Binding the helical face of Clostridium tetani large ribosomal subunit protein uL22 posed a problem of mixed chemistry. Aromatic and aliphatic side chains lay among amides and charged groups, so an antibody Fv had to cover nonpolar surface without leaving polar neighbors stripped of water and unpaired.

Target sequence: MEAKAIAKYVRMSPRKVGVVLDLVRGKDVNEAFAILNYTPREAAVVINKVLKSAVANAENNLELDPSRLYVAEAYACQGPTLKRYQPHAQGRAFRINKRTSHVTLVVKERE

Starting Fv: VH: QVQLVQSGAEVKKPGSSVKVSCKASGYTLKSLAISWVRQAPGQGLEWIGGILSSVGLENYNAKFQGRVTITVDKSTTTAYMELSSLRSEDTAVYFCARFGLLYFDLYIDVWGQGTTVTVSS VL: DIQMTQSPSSLSASVGDRVTITCKASQSVDDNFAWYQQKPGKAPKFLIYAASNLQSGVPDRFSGSGSGTDFTLTISSLQPEDFATYFCQQKYFGTWTFGQGTKLEIK

Backbone model:
């Protein structure tokens, strides 16, 4: 049995998110939370929220014990590129492309 | 029950180094995050830095960058904090502290007894 | 880095008084915020987690409120054992920054 959570349209590149996801992939859930809480990166804040949601789904929907869960899958897919125009000192805007990510975490019980 | 036992008081001369130990007992260090905090006489708490032992992730207060090294010896379940180029303003009680997980968030749940370091000529 | 500024630096009060201590963060820390009590010669004692939740064993005369940048610790009816120094702390981004402390003294 597994539970999943996804954060869509996260305003970070998949590479930035992926660096932090690599730290928690395969870890017991409690160890993953410790890593995320101690990691001084913006991605850790987002991933922490997604992991909390995945654990809540496992607990509430599947009645699983959080102490037995581990991070079975952790990945980021590229989302849409957000196109923005920023004011420029010369009186015209120029285009800024902001990458987005869809962040997925899957938790399972260990056998 | 987790306990943190620190090494004894030290008197040091300016310009030297001190290495304070912090031995954890009662639980394994597999997931421990150890932090060091100091308090000068009559002053507040000052975070020095810390390490999450499971992945070797180190964070230091910029004030101490270049002068402090925090290490863990997993075989003896002991953390160390070494502070170099000591000055008189480094006179303080140095605490090690363990971060425990309280409902998915880290908080300090165990403090060592403190180690007094006095820097004088 | 996130700076934490407490007000006031010291406070004199009598047993039974209602006391309020504030703490401001230089940027939002959401609810990644704690309060500690420290008596002379002792290690700090954990009081409040996630800005407003009392740690087990802490009397209900203590309360915390706030989120983001502005946080408040309130003691509703001061007791003799409450005369101590109080520290706020942020833990956003995995670093621990303490406020400078508020010394609560008997009047």

All structures and binding outcomes here were computed, and none has been checked by experiment. Numbering is sequential along each chain; antibody residues are marked heavy or light, and all others belong to the target.

In the starting model, the heavy chain's CDR-H2 loop lay against Ile35 and Tyr38, CDR-H3 reached from Tyr38 across Phe33 to Lys52, and the light chain's CDR-L3 met Asn37, Arg41, Glu42 and Val45. A script chose the mutations, and each step was built on and compared with the baseline, the best design up to that point.

Step 1, with heavy Gly50Val, Leu52Phe, Phe99Met and Asp105Tyr, underperformed in silico. Heavy Val50 touched Tyr38 but lacked glycine's backbone hydrogen bond to it, heavy Phe52 exchanged Ile35 for Ala34, and heavy Tyr105 could not keep the salt bridge to Lys52. Lost polar pairing was a plausible cost, though no single mutation could be blamed.

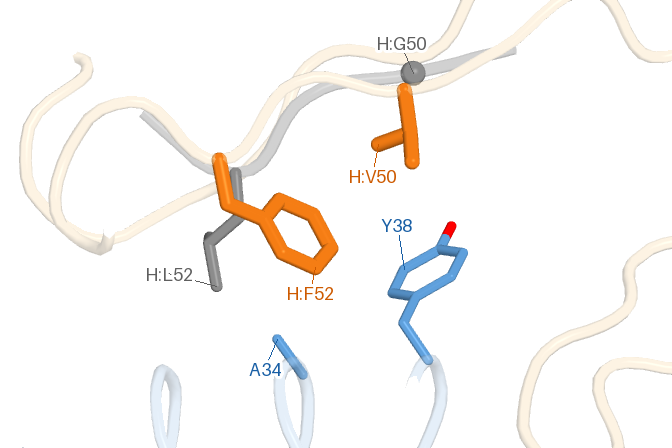
Heavy Leu52Phe and Gly50Val near Ala34 and Tyr38, with the old binder laid onto the new pose, old side chains gray, new ones orange and target residues blue. Here and below, any dashes link polar atoms that lie close in one sampled model; the text goes by what most predictions agree on, which may be fewer bonds.

Step 2 combined heavy Ile51Phe, Asn59Leu and Phe104Val and scored about level with the baseline. Heavy Leu59 had no amide to bond with the Tyr38 backbone, while heavy Val104 kept Phe33 and traded Val55 for Lys52. The contacts did not show why the losses cost so little.

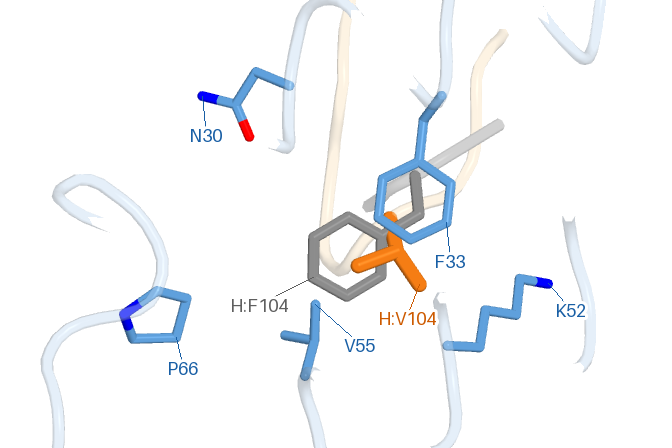
Heavy Phe104Val beside Phe33, Lys52 and Val55.

In step 3, heavy Leu57Phe and Phe104Tyr with light Phe93Leu made no clear difference. Heavy Phe57 reached Leu23 in place of Tyr38 and Thr39, and heavy Tyr104 added Lys52 and a hydrogen bond to Glu59. Light Leu93 lost Val45, so gains and losses may have canceled.

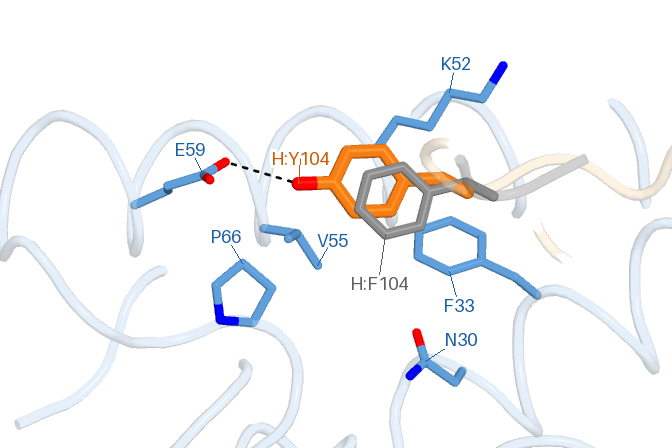
Heavy Phe104Tyr with Phe33, Lys52, Val55 and Glu59.

Step 4 tested heavy Ser54Leu alone, and the score was essentially unchanged. The CDR-H2 serine had only grazed Glu31, whereas leucine rested against both Lys27 and Glu31. Covering flexible, charged side chains with a hydrocarbon apparently offered little.

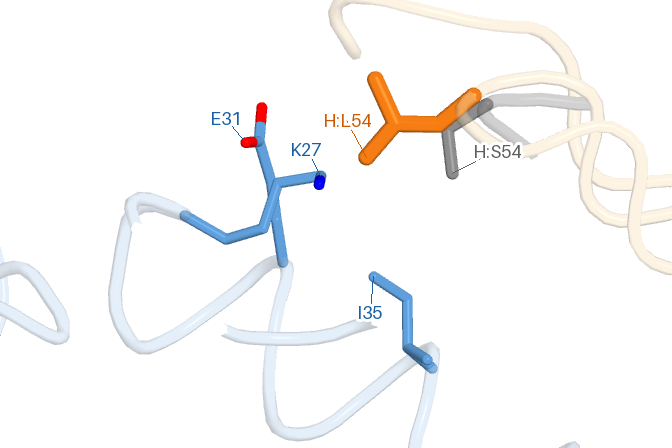
Heavy Ser54Leu near Lys27, Glu31 and Ile35.

Step 5 introduced heavy Leu101Ser, Phe104Tyr and Asp105Glu with light Phe93Val, and was probably inferior by the score. Heavy Glu105 preserved the Lys52 salt bridge. Heavy Ser101 hydrogen-bonded to Asn30 but gave up leucine's contact with Phe33, and heavy Asn59 lost its bond to Tyr38; either loss could have contributed.

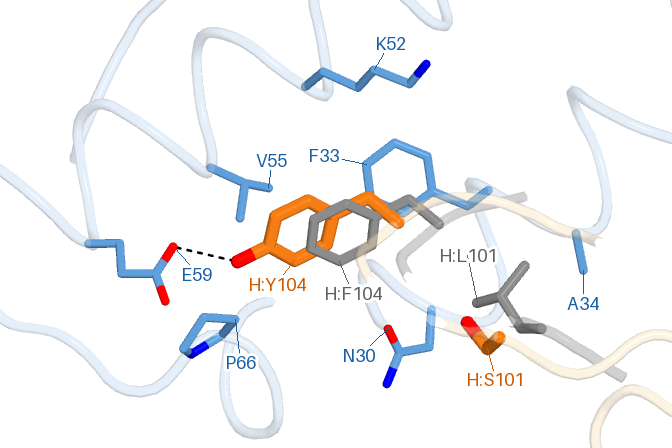
Heavy Phe104Tyr and Leu101Ser around Asn30, Phe33, Val55 and Glu59.

Step 6, comprising heavy Leu32Tyr, Leu52Val and Phe104Tyr and light Thr95Arg, roughly tied with the baseline, still the starting design. Heavy Val52 added Ala34 and light Arg95 reached Pro40, while heavy Tyr32 found no lasting partner. Heavy Tyr104 bonded to Glu59 but left Phe33, perhaps offsetting the additions.

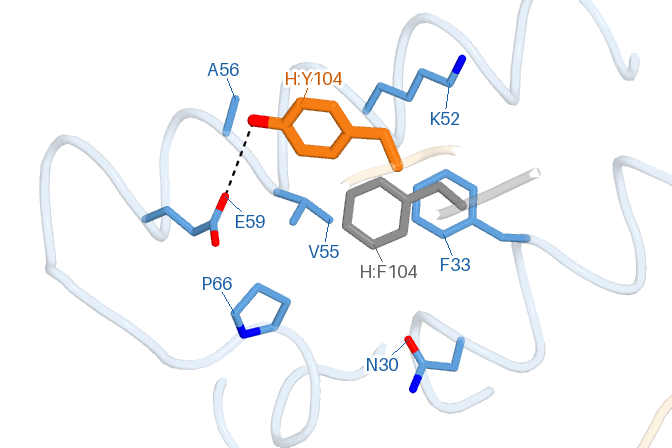
Heavy Phe104Tyr among Phe33, Lys52, Val55, Ala56 and Glu59.

Step 7, comprising heavy Leu57Phe and Phe104Tyr and light Lys91Thr, outperformed the baseline in silico, and all three mutations were carried forward. Heavy Phe57 spanned Leu23 and Tyr38, and heavy Tyr104 lay against Phe33, Lys52 and Val55, surfaces suited to broad rings. Light Thr91 dropped lysine's hydrogen bond to Asn37. Step 3 had contained the same heavy mutations, so changing light Lys91, keeping light Phe93, or both seemed to matter.

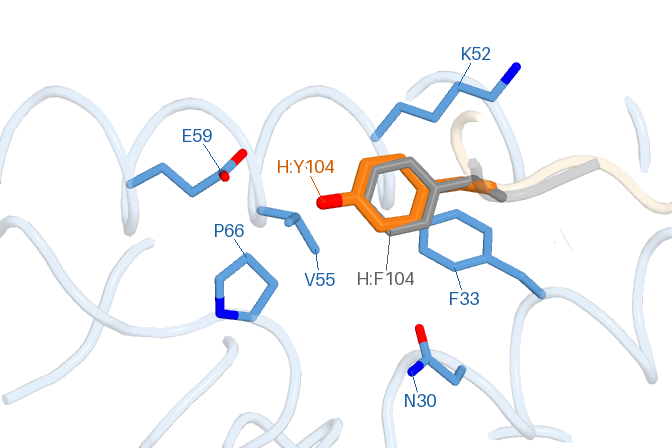
Heavy Phe104Tyr alongside Phe33, Lys52 and Val55.

Step 8 made the single mutation heavy Phe99Ala, which was superior by the score and joined the baseline. The CDR-H3 phenylalanine had touched Tyr38, while alanine made no stable contact. A lost contact does not explain a gain, but removing the ring may have relieved crowding around Tyr38.

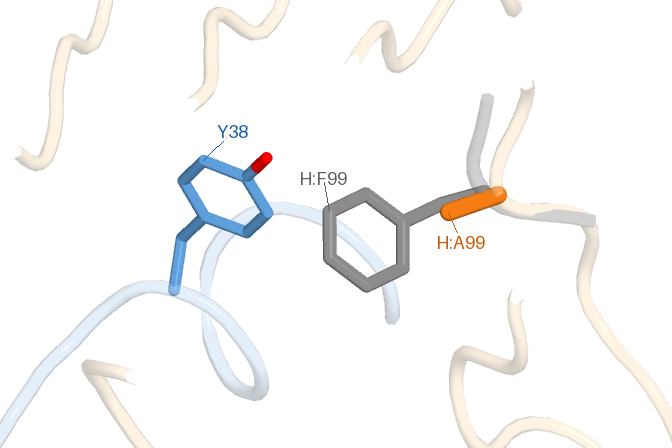
Heavy Phe99Ala next to Tyr38.

In step 9, heavy Lys30Thr, Leu32Tyr and Leu52Val with light Phe93Leu underperformed by a wide margin in silico. In the baseline, light Phe93 now nestled among Leu36, Asn37, Ala44, Val45 and Asn48; leucine merely brushed Arg41 and Val45. Heavy Thr30 lost lysine's salt bridge to Asp28, heavy Val52 held only Tyr38, and the whole pose moved, making the cause hard to localize.

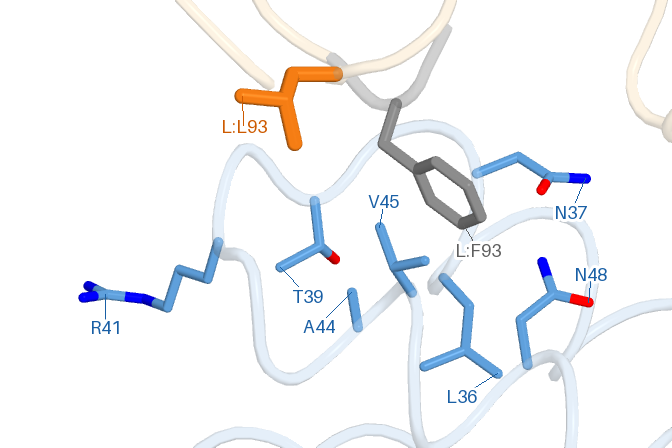
Light Phe93Leu with Leu36, Asn37, Arg41, Ala44, Val45 and Asn48.

Step 10 paired heavy Leu52Val with light Asn32Tyr and Phe93Leu and was inferior by the score. Heavy Val52 kept leucine's partners, and light Tyr32 in CDR-L1 gained a hydrogen bond to Lys52. Light Leu93, however, moved to Arg41 and Glu42, and the backbone bond between light Gly94 and Asn37 disappeared, pointing to CDR-L3 as a likely source of the loss.

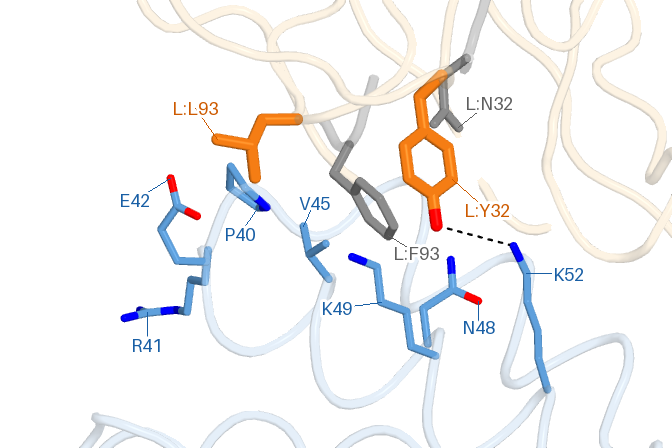
Light Phe93Leu and Asn32Tyr near Arg41, Glu42 and Lys52.

Step 11 brought together heavy Leu52Val and light Phe93Leu and Thr95Arg, with little net effect on the score. Light Leu93 shifted to Pro40 and Arg41, and light Arg95 had no persistent partner. New contacts from heavy Leu32 to Asn30, Glu31 and Ala34 may have compensated for the missing ring.

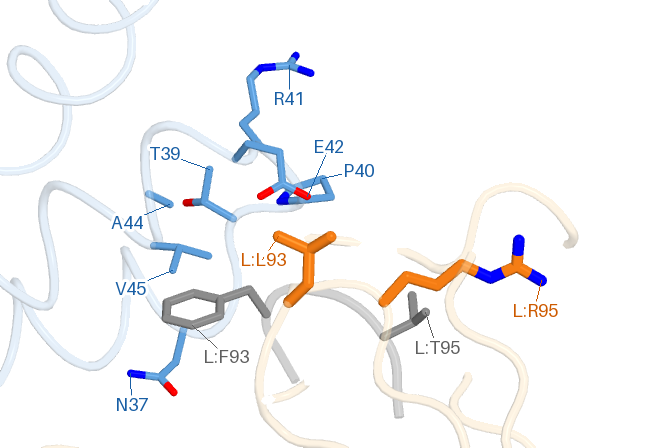
Light Phe93Leu and Thr95Arg beside Asn37, Pro40 and Arg41.

With heavy Phe57Leu, Asn59Phe and Tyr104Ile and light Phe93Tyr, step 12 was far inferior by the score. Heavy Leu57 lost Leu23, heavy Phe59 lost the hydrogen bond to the Tyr38 backbone, and heavy Ile104 lost Val55. Light Tyr93 kept Val45 but otherwise moved to Pro40 and Arg41. Three loops changed together, so the damage may have been cumulative.

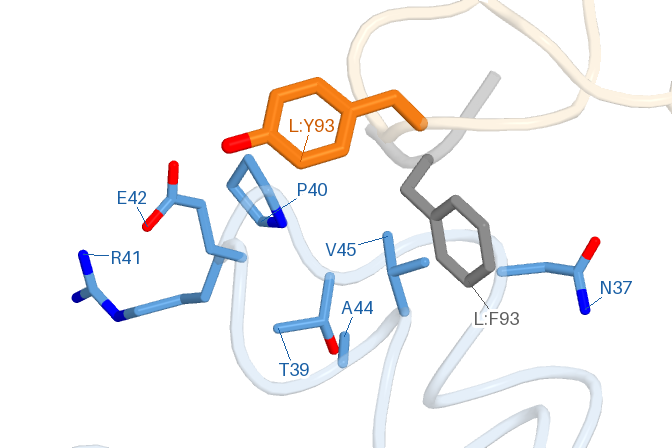
Light Phe93Tyr among Asn37, Pro40, Arg41 and Val45.

Step 13, with heavy Phe57Leu and Tyr103Lys and light Phe93Leu, performed on a par with the baseline in silico. Heavy Leu57 swapped Leu23 for Ile35 and Tyr38, heavy position 103 stayed at the fringe of Lys52, and light Leu93 made only glancing contacts. Heavy Ala33, Ile34 and Ser35 engaged Tyr38, although similar gains in step 10 had not prevented a decline, leaving the tie unexplained.

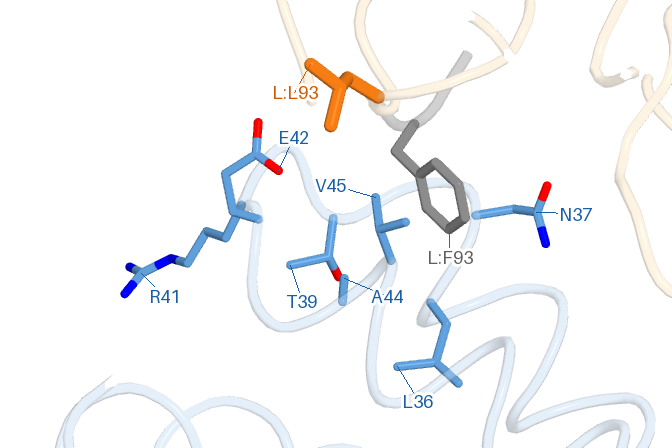
Light Phe93Leu near Thr39, Arg41, Glu42 and Val45.

Step 14 isolated light Phe93Leu, which underperformed in silico. Leucine only skimmed Arg41, Glu42 and Val45, and light Gly94 again lost its backbone bond to Asn37. The flat ring probably fitted the surface between Leu36 and Asn48 better than a branched side chain did, helping to position the loop. The earlier ties suggested that other mutations could mask this cost.

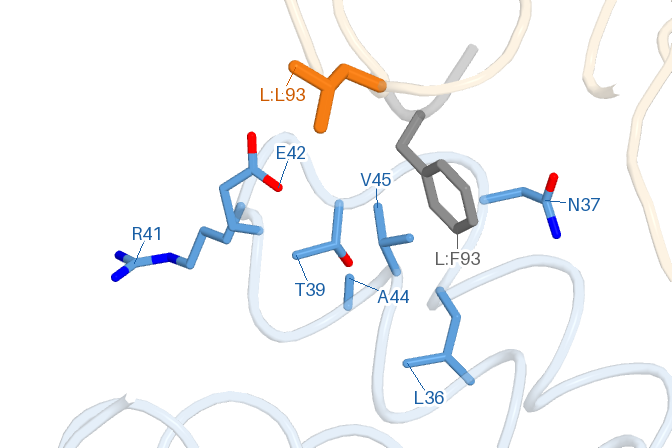
Light Phe93Leu beside Leu36, Asn37, Ala44 and Val45.

In step 15, heavy Leu52Met, Asn59Tyr and Leu101Val with light Phe93Val proved greatly inferior by the score. Heavy Met52 and Val101 retained their predecessors' partners. The likelier liabilities were light Val93, which held only Val45, and heavy Tyr59, which abandoned Tyr38 for Pro40. Backbone bonds to Asn37 from heavy Leu106 and light Gly94 also vanished.

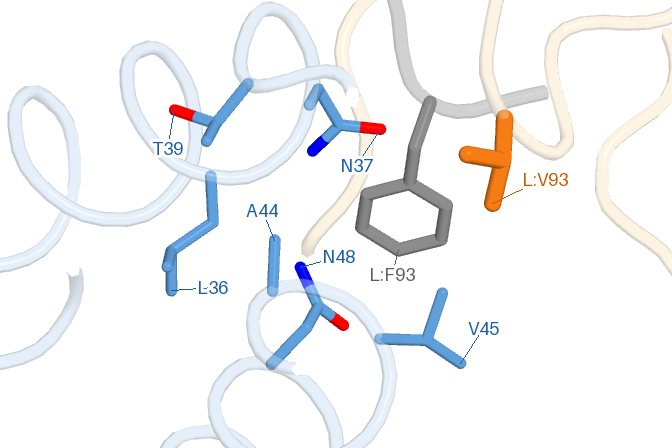
Light Phe93Val with Leu36, Asn37, Val45 and Asn48.

Step 16 combined heavy Leu52Val and Ile108Met with light Asn32Tyr and Phe93Leu and came out about even. Light Leu93 contacted only Glu42, but light Tyr32 hydrogen-bonded to Asn48 and Lys52 and leaned on Lys49. This fuller engagement than in step 10 may have balanced the loss. Heavy Met108 stayed out of the interface.

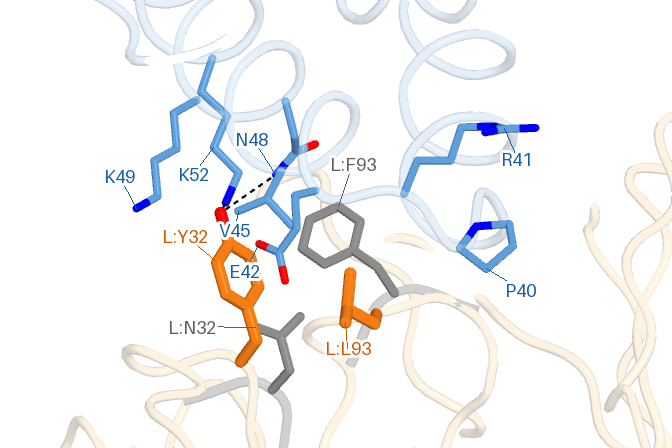
Light Phe93Leu and Asn32Tyr around Glu42, Asn48, Lys49 and Lys52.

Heavy Gly50Leu, Ile51Tyr and Phe57Leu made up step 17, which underperformed in silico. Both new leucines touched Tyr38 and formed backbone hydrogen bonds with it. Meanwhile, the Leu23 contact was lost, as were the links from heavy Ser54 to Glu31 and heavy Leu106 to Ala34. Extra bonding around one residue apparently did not repay the disruption elsewhere.

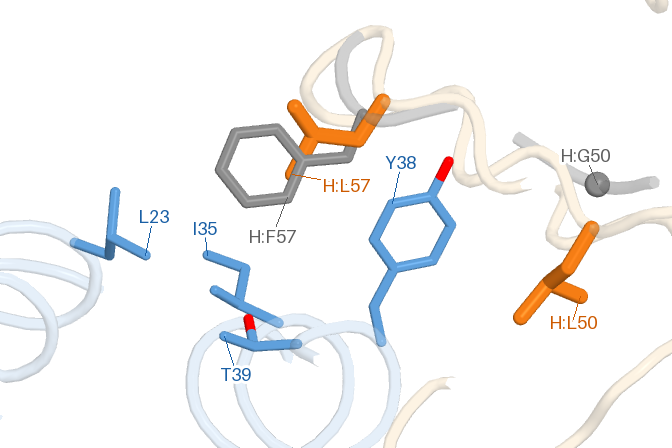
Heavy Phe57Leu and Gly50Leu near Leu23, Ile35 and Tyr38.

Heavy Lys30Thr, Leu52Val and Ser53Ile and light Thr95Arg made up step 18, which was slightly superior by the score and became the baseline. Heavy Val52 kept Ala34, Ile35 and Tyr38, heavy Thr30 gave up the Asp28 salt bridge, heavy Ile53 made no lasting contact, and light Arg95 just reached Pro40. Heavy Ala33, Ile34 and Ser35 engaged Tyr38, but they had also done so in designs that did not improve, so the small gain had no clear cause.

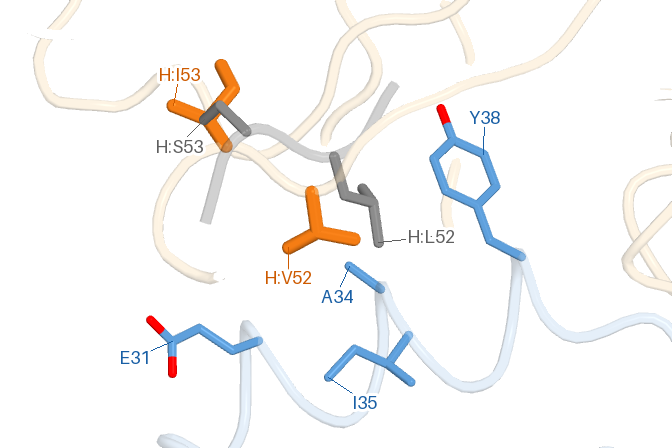
Heavy Leu52Val and Ser53Ile beside Glu31, Ala34, Ile35 and Tyr38.

Step 19 introduced heavy Phe57Asp, Tyr104Met and Asp105Asn and was inferior by the score. Heavy Met104 kept tyrosine's partners, but heavy Asp57 surrendered Leu23 and Tyr38 and scarcely met Ile35. Heavy Asn105 reduced the Lys52 salt bridge to a hydrogen bond. A carboxylate beside a nonpolar patch and the loss of a charge pair were both plausible costs.

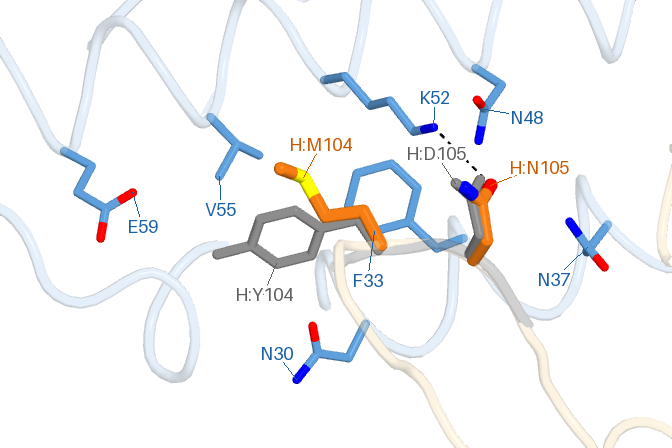
Heavy Tyr104Met and Asp105Asn with Phe33, Lys52 and Val55.

The best design overall came from step 18 and far outperformed the starting Fv in silico, with a confidently predicted interface. It carried heavy Lys30Thr, Leu52Val, Ser53Ile, Leu57Phe, Phe99Ala and Phe104Tyr, and light Lys91Thr and Thr95Arg.

Final Fv: VH: QVQLVQSGAEVKKPGSSVKVSCKASGYTLTSLAISWVRQAPGQGLEWIGGIVISVGFENYNAKFQGRVTITVDKSTTTAYMELSSLRSEDTAVYFCARAGLLYYDLYIDVWGQGTTVTVSS VL: DIQMTQSPSSLSASVGDRVTITCKASQSVDDNFAWYQQKPGKAPKFLIYAASNLQSGVPDRFSGSGSGTDFTLTISSLQPEDFATYFCQQTYFGRWTFGQGTKLEIK

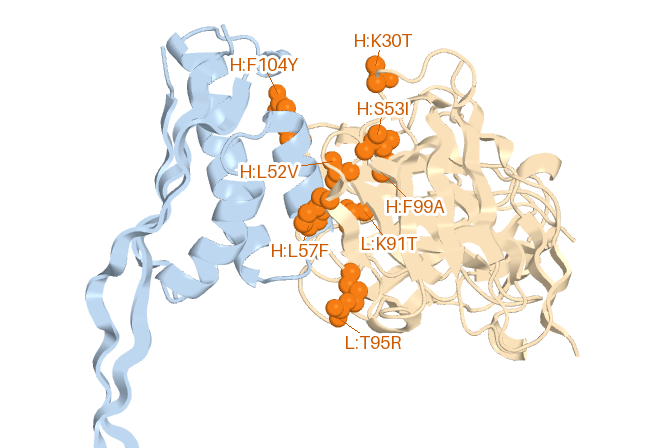
The final complex, with the target pale blue, the binder pale orange and side chains that differ from the start as orange spheres.

The predictions favored a binder that enclosed Tyr38 while leaving it room. Alanine was preferable to phenylalanine at heavy 99, and heavy Gly50 stayed small. In the final model, heavy Ala33, Trp47 and Val52 and light Trp96 surrounded Tyr38, while heavy Ile34, Ser35 and Asn59 supplied hydrogen bonds. Around this center, the favored design placed rings on nonpolar surface: heavy Phe57 on Leu23 and Ile35, heavy Tyr104 on Phe33 and Val55, and light Phe93 on Val45 beside Arg41. Of these, only light Phe93 was tested alone. Aliphatic heavy Leu101 and Leu106 covered Phe33 and Ala34, and acidic heavy Asp105 and light Asp30 paired with Lys52 and Lys49, respectively.

The predictions argued against shrinking light Phe93. On weaker evidence from combined mutations, they also disfavored bulk at heavy 50, an aromatic ring at heavy 59, an acid at heavy 57 and removal of the negative charge at heavy 105.